# A minibinder against a Gordonibacter LuxR-type HTH protein

## The starting design

The starting design is an 88-residue minibinder that lays two helices against a largely helical site on an HTH LuxR-type domain-containing protein from Gordonibacter. All structures and binding outcomes here are computed, not measured.

Target: MSSKPSGEPKRADTPWRRTCRGIAELYKLSPRETEIFFLIAKGRNAEYVQQKLVISMHTAKTHIANIYHKLGVHSSQEMLSLIEMFREEDIKSQKQD

Starting design: SGESEEERRQKKVNLLIRDIRPLIRILRDRRRARRESGLGGEEEEEEEEIERAAERFIEFFIRLLARLTPDQAIVEELERRYEEVLSQ

On the binder's first helix, Lys12, Leu15 and Leu16 gather around target Met85, and Arg18 forms a salt bridge with target Glu78. Further along, Leu23 and Ile26 meet target Tyr27, and Arg30 hydrogen-bonds to the neighboring target backbone. The second helix sets Phe57, Phe60 and Phe61 against the target stretch from Met85 to Lys92, while Arg56 pairs with target Glu89 and Asp90.

Each step makes one substitution in the binder and is compared with the baseline, the best design up to that point.

## Step 1: Phe57Met

Methionine at 57 is far inferior by the score and is dropped. The phenylalanine ring lies against target Phe86, Glu89 and Asp90, and a flexible chain may be a poor substitute for that broad face. The variant's placement is too uncertain to assign new contacts.

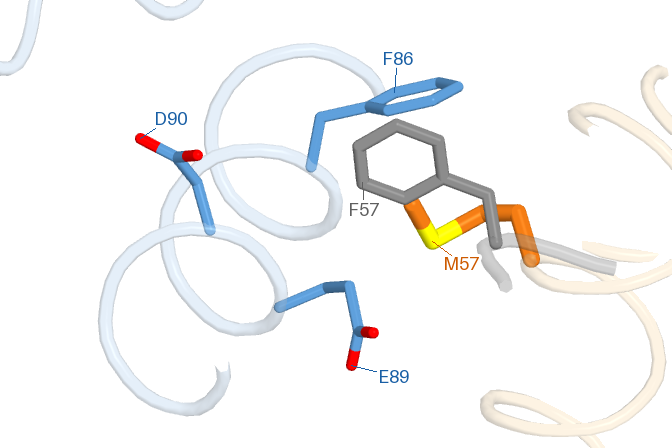
Phe57Met near target Phe86, Glu89 and Asp90, with the old side chain gray, the new one orange and target residues blue. These views use one predicted model apiece and draw its polar contacts as dashes; the text counts only contacts that most of the models share.

## Step 2: Leu23Tyr

This substitution is far inferior by the score, so leucine stays. Leu23 nestles against target Tyr27 and Phe86, whereas the tyrosine variant yields no reliable docked arrangement. A larger, rigid ring may not fit there.

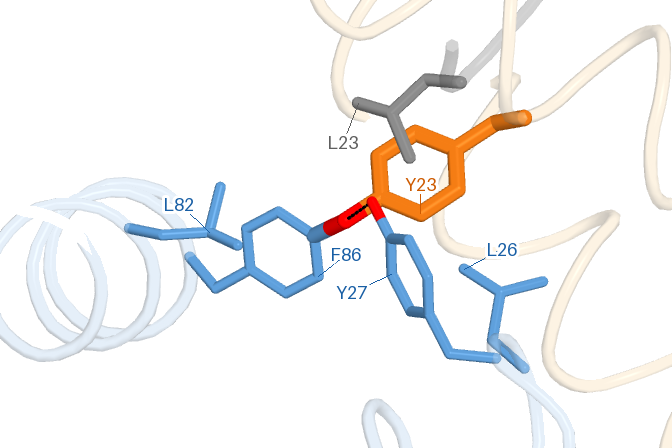
Leu23Tyr with target Leu26, Tyr27, Leu82 and Phe86.

## Step 3: Asp19Ala

By the score, Asp19Ala is far superior, and it becomes the baseline. The aspartate only grazes target Leu71, Gly72 and Leu82, and alanine is similarly light against Tyr27, Leu71 and Leu82. The likely benefit is removing a charge from mostly nonpolar surroundings. Binder Leu15, Ile26 and Phe61 also gain contact with target Glu78, Leu26 and Leu82, respectively, while target Lys92 moves out of reach of binder Phe60 and Arg67.

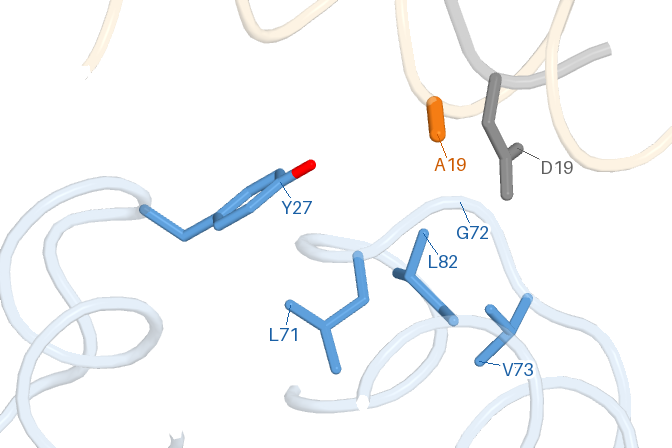
Asp19Ala with target Tyr27, Leu71, Gly72, Val73 and Leu82.

## Step 4: Leu64Lys

The score is essentially unchanged, and Leu64 is retained. Like leucine, lysine touches target Met85, and it adds a salt bridge to target Glu88. That pair may only repay the cost of taking both charges partly out of water.

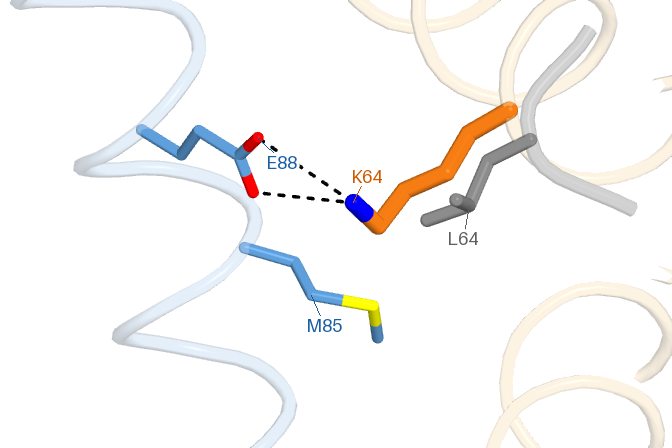
Leu64Lys with target Met85 and Glu88.

## Step 5: Arg18Leu

Leucine here is far inferior by the score and is rejected. In the baseline, Arg18 hydrogen-bonds to the target's Gly72 backbone, rests against His74 and pairs with Glu78. Leucine merely brushes Gly72, and binder Phe61 loses target Leu82. A wholly nonpolar side chain may suit this polar loop poorly.

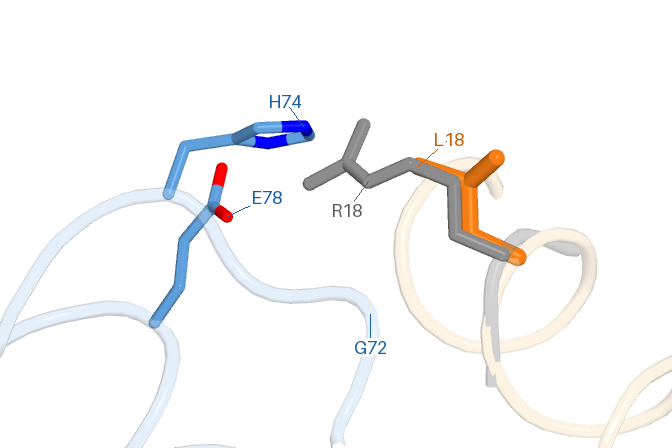
Arg18Leu with target Gly72, His74 and Glu78.

## Step 6: Phe61Ala

Phe61Ala is inferior by the score, leaving the baseline as it is. The ring covers target Leu82, Met85 and Phe86, while alanine makes no lasting contact. New hydrogen bonds elsewhere, to target Tyr27 and Ser93, apparently cannot make up for uncovering this hydrophobic patch.

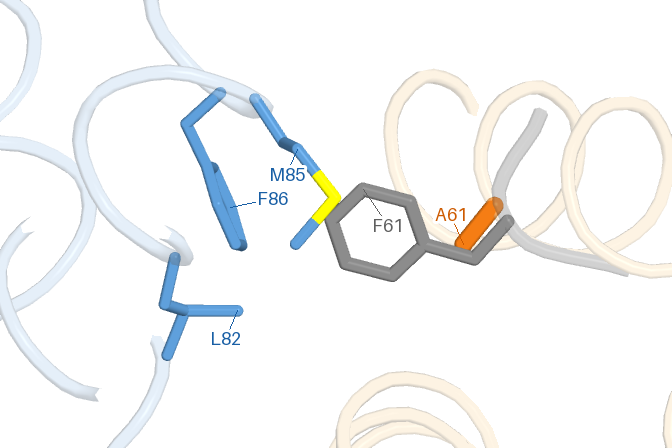
Phe61Ala with target Leu82, Met85 and Phe86.

## Step 7: Phe61Trp

Tryptophan is also inferior by the score and is set aside. It reaches the same three target residues as phenylalanine, but binder Ile26 loses target Leu26 and Arg56 loses its bridge to target Asp90. Despite new contacts with target Tyr27, the bulkier ring may disturb the overall fit.

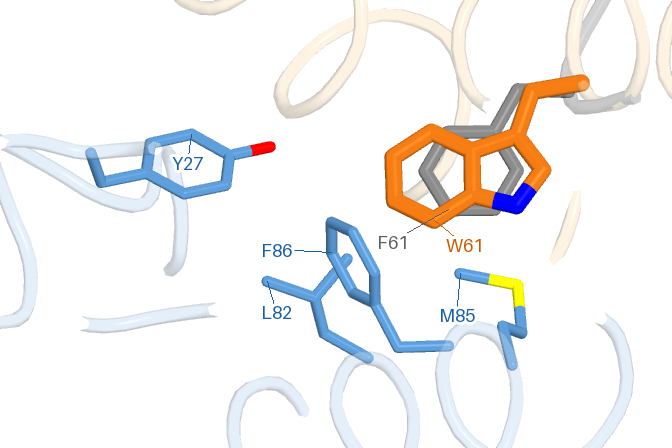
Phe61Trp with target Tyr27, Leu82, Met85 and Phe86.

## Step 8: Arg56Gln

By the score, glutamine is inferior, so Arg56 remains. Salt bridges to target Glu89 and Asp90 give way to hydrogen bonds with Glu89 and Ser93. A positive charge seems the better partner for this acidic stretch.

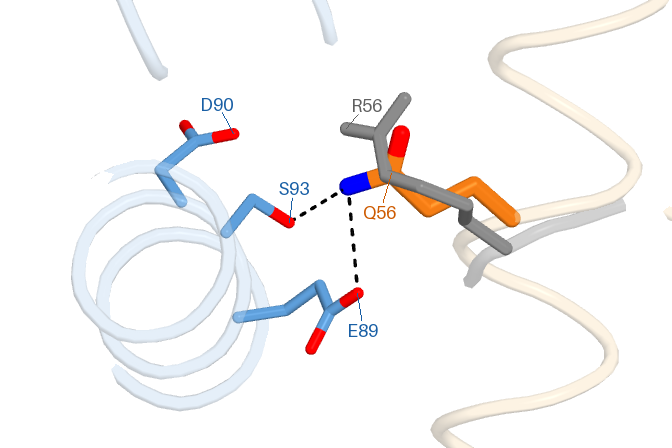
Arg56Gln with target Glu89, Asp90 and Ser93.

## Step 9: Phe57Tyr

Phe57Tyr is superior by the score and joins Ala19 in the baseline. Tyrosine keeps the ring's contacts with target Phe86, Glu89 and Asp90, reaches Leu26, and hydrogen-bonds to Asp90. Together with the methionine result, this suggests a site that favors a ring and has a ready partner for a hydroxyl.

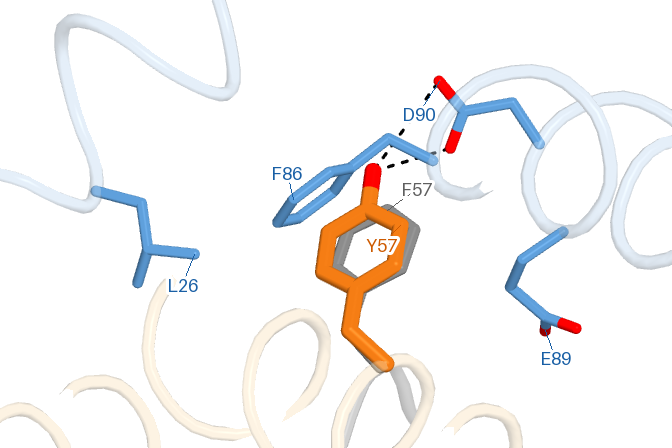
Phe57Tyr with target Leu26, Phe86, Glu89 and Asp90.

## Step 10: Leu23Trp

The tryptophan variant is far inferior by the score and is discarded. It touches target Leu26, Tyr27 and Phe86 just as leucine does, though binder Ile26 loses target Leu26. That small change hardly explains so large a fall, but both aromatic results at 23 point to limited room.

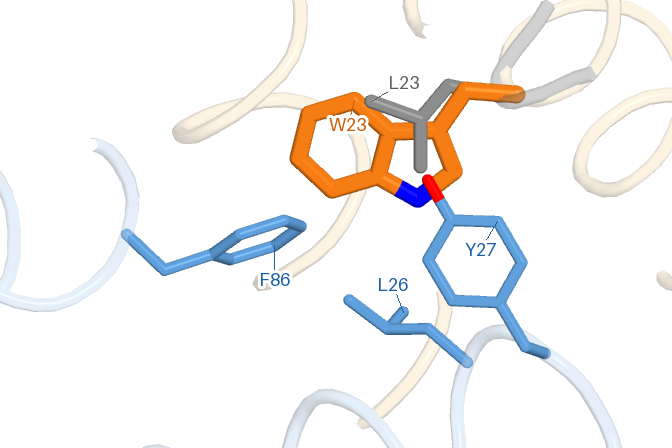
Leu23Trp with target Leu26, Tyr27 and Phe86.

## Step 11: Phe61Tyr

Tyrosine at 61 is far inferior by the score, and phenylalanine stays. The new residue hydrogen-bonds to the target's Phe86 backbone and keeps Met85 and Phe86, but gives up Leu82. Binder Leu23 and Phe60 also lose target Phe86 and Glu88, respectively. Accommodating the hydroxyl probably pulls the ring off its hydrophobic seat.

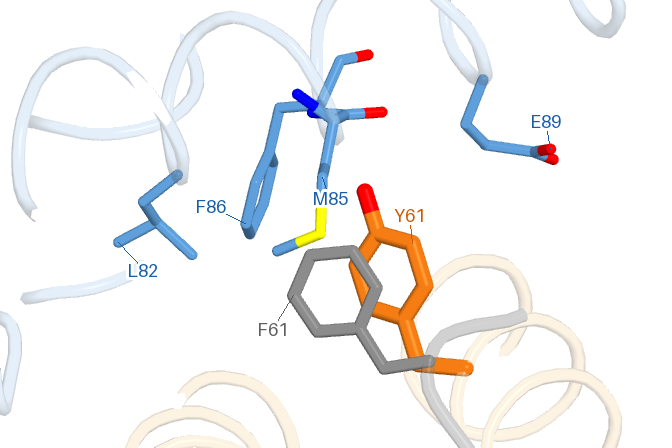
Phe61Tyr with target Leu82, Met85, Phe86 and Glu89.

## Step 12: Phe60Asp

By the score this substitution is far inferior, and it is not kept. Phe60 lies along target Glu88 and Glu89, whereas aspartate puts a negative charge beside Glu89. The binder shifts, and its Phe61 and Leu64 lose target Leu82 and Met85, respectively. Repulsion and the loss of the ring probably both contribute.

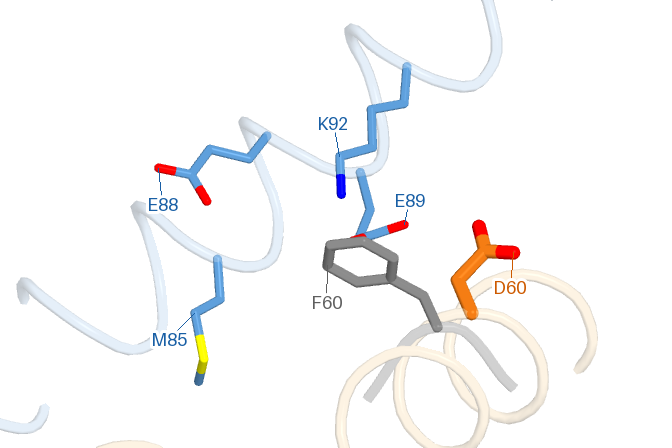
Phe60Asp with target Met85, Glu88, Glu89 and Lys92.

## Step 13: Ala54Leu

Ala54Leu is inferior by the score, so alanine is retained. Leucine turns a glancing contact with target Leu26 into a full one, but binder Leu23 loses its own contact with that residue. The added bulk seems to displace existing packing.

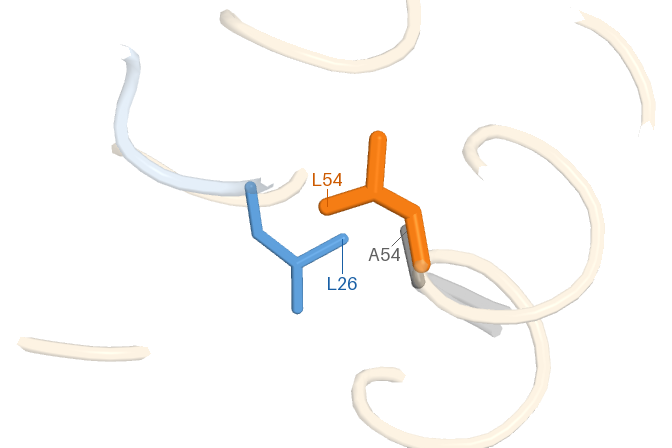
Ala54Leu with target Leu26.

## Step 14: Pro22Ile

Isoleucine is superior by the score and enters the baseline. Proline makes no consistent contact with the target, while isoleucine rests against its Tyr27. The gain could come from that contact or from removing a proline, which interrupts backbone hydrogen bonding within a helix.

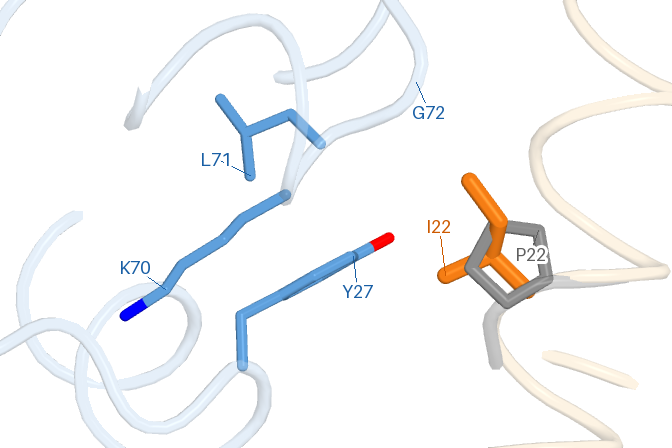
Pro22Ile with target Tyr27, Lys70, Leu71 and Gly72.

## Step 15: Ile22Asp

Aspartate is about level with isoleucine by the score, and Ile22 stays. It gives up target Tyr27 and only skims Leu71 and Gly72, while binder Tyr57 and Phe61 lose target Leu26 and Leu82, respectively. Since such different side chains fare alike, the earlier gain probably owes more to removing proline than to touching Tyr27.

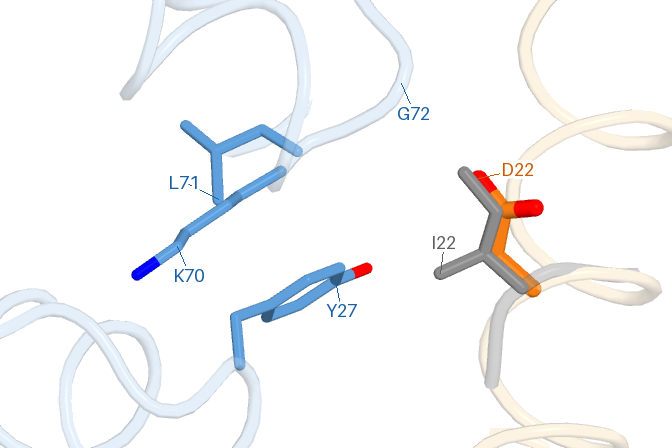
Ile22Asp with target Tyr27, Lys70, Leu71 and Gly72.

## Step 16: Arg18Thr

The score shows no clear difference, and Arg18 is kept. Threonine sits against target Gly72 without arginine's backbone hydrogen bond, His74 contact or Glu78 salt bridge. Losing those interactions is therefore unlikely to explain the leucine result alone. Polarity may matter more than charge, although the two variants were tested on different baselines.

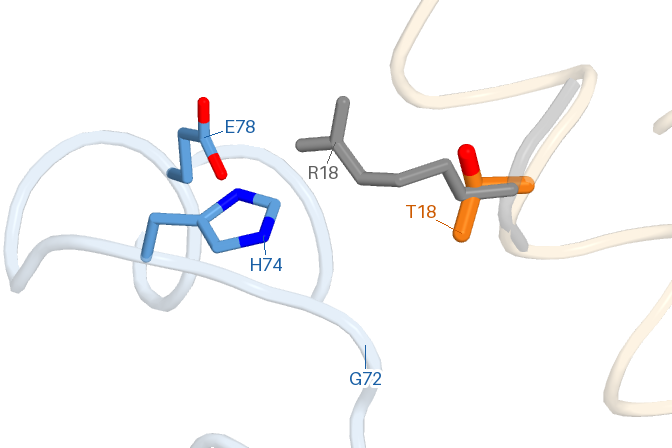
Arg18Thr with target Gly72, His74 and Glu78.

## The final design

The best design carries Asp19Ala, Pro22Ile and Phe57Tyr. It is far superior to the start by the score, and its interface is predicted with confidence.

Final design: SGESEEERRQKKVNLLIRAIRILIRILRDRRRARRESGLGGEEEEEEEEIERAAERYIEFFIRLLARLTPDQAIVEELERRYEEVLSQ

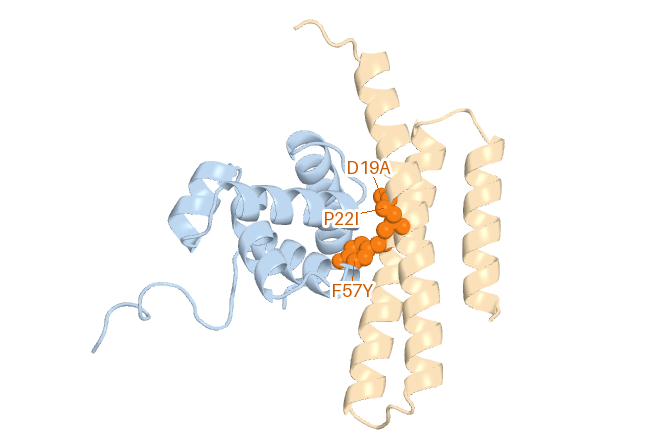
The final complex, with the target pale blue, the binder pale orange and side chains that differ from the start as orange spheres.

## What this target wants

The predictions favor a closely fitted hydrophobic core over target Leu26, Tyr27, Leu82, Met85 and Phe86. In the binder, that means leucine at 23 rather than an aromatic ring, and phenylalanine at 61 rather than alanine, tryptophan or tyrosine. Beside this core, alanine is favored over aspartate at 19 and over leucine at 54.

Along the target's acidic Glu88 to Asp90 stretch, the predictions favor tyrosine at binder position 57, where it can hydrogen-bond to Asp90, and phenylalanine rather than an acid at 60. Arginine is preferred to glutamine at 56, although its salt bridges do not appear in the final model.

Other binder positions allow more latitude: 18 accepts arginine or threonine but not leucine, 22 accepts isoleucine or aspartate in preference to proline, and 64 accepts leucine or lysine. The main things to avoid are extra bulk in the core, negative charge at 19 or 60, and a new hydrogen bond gained at the expense of hydrophobic packing.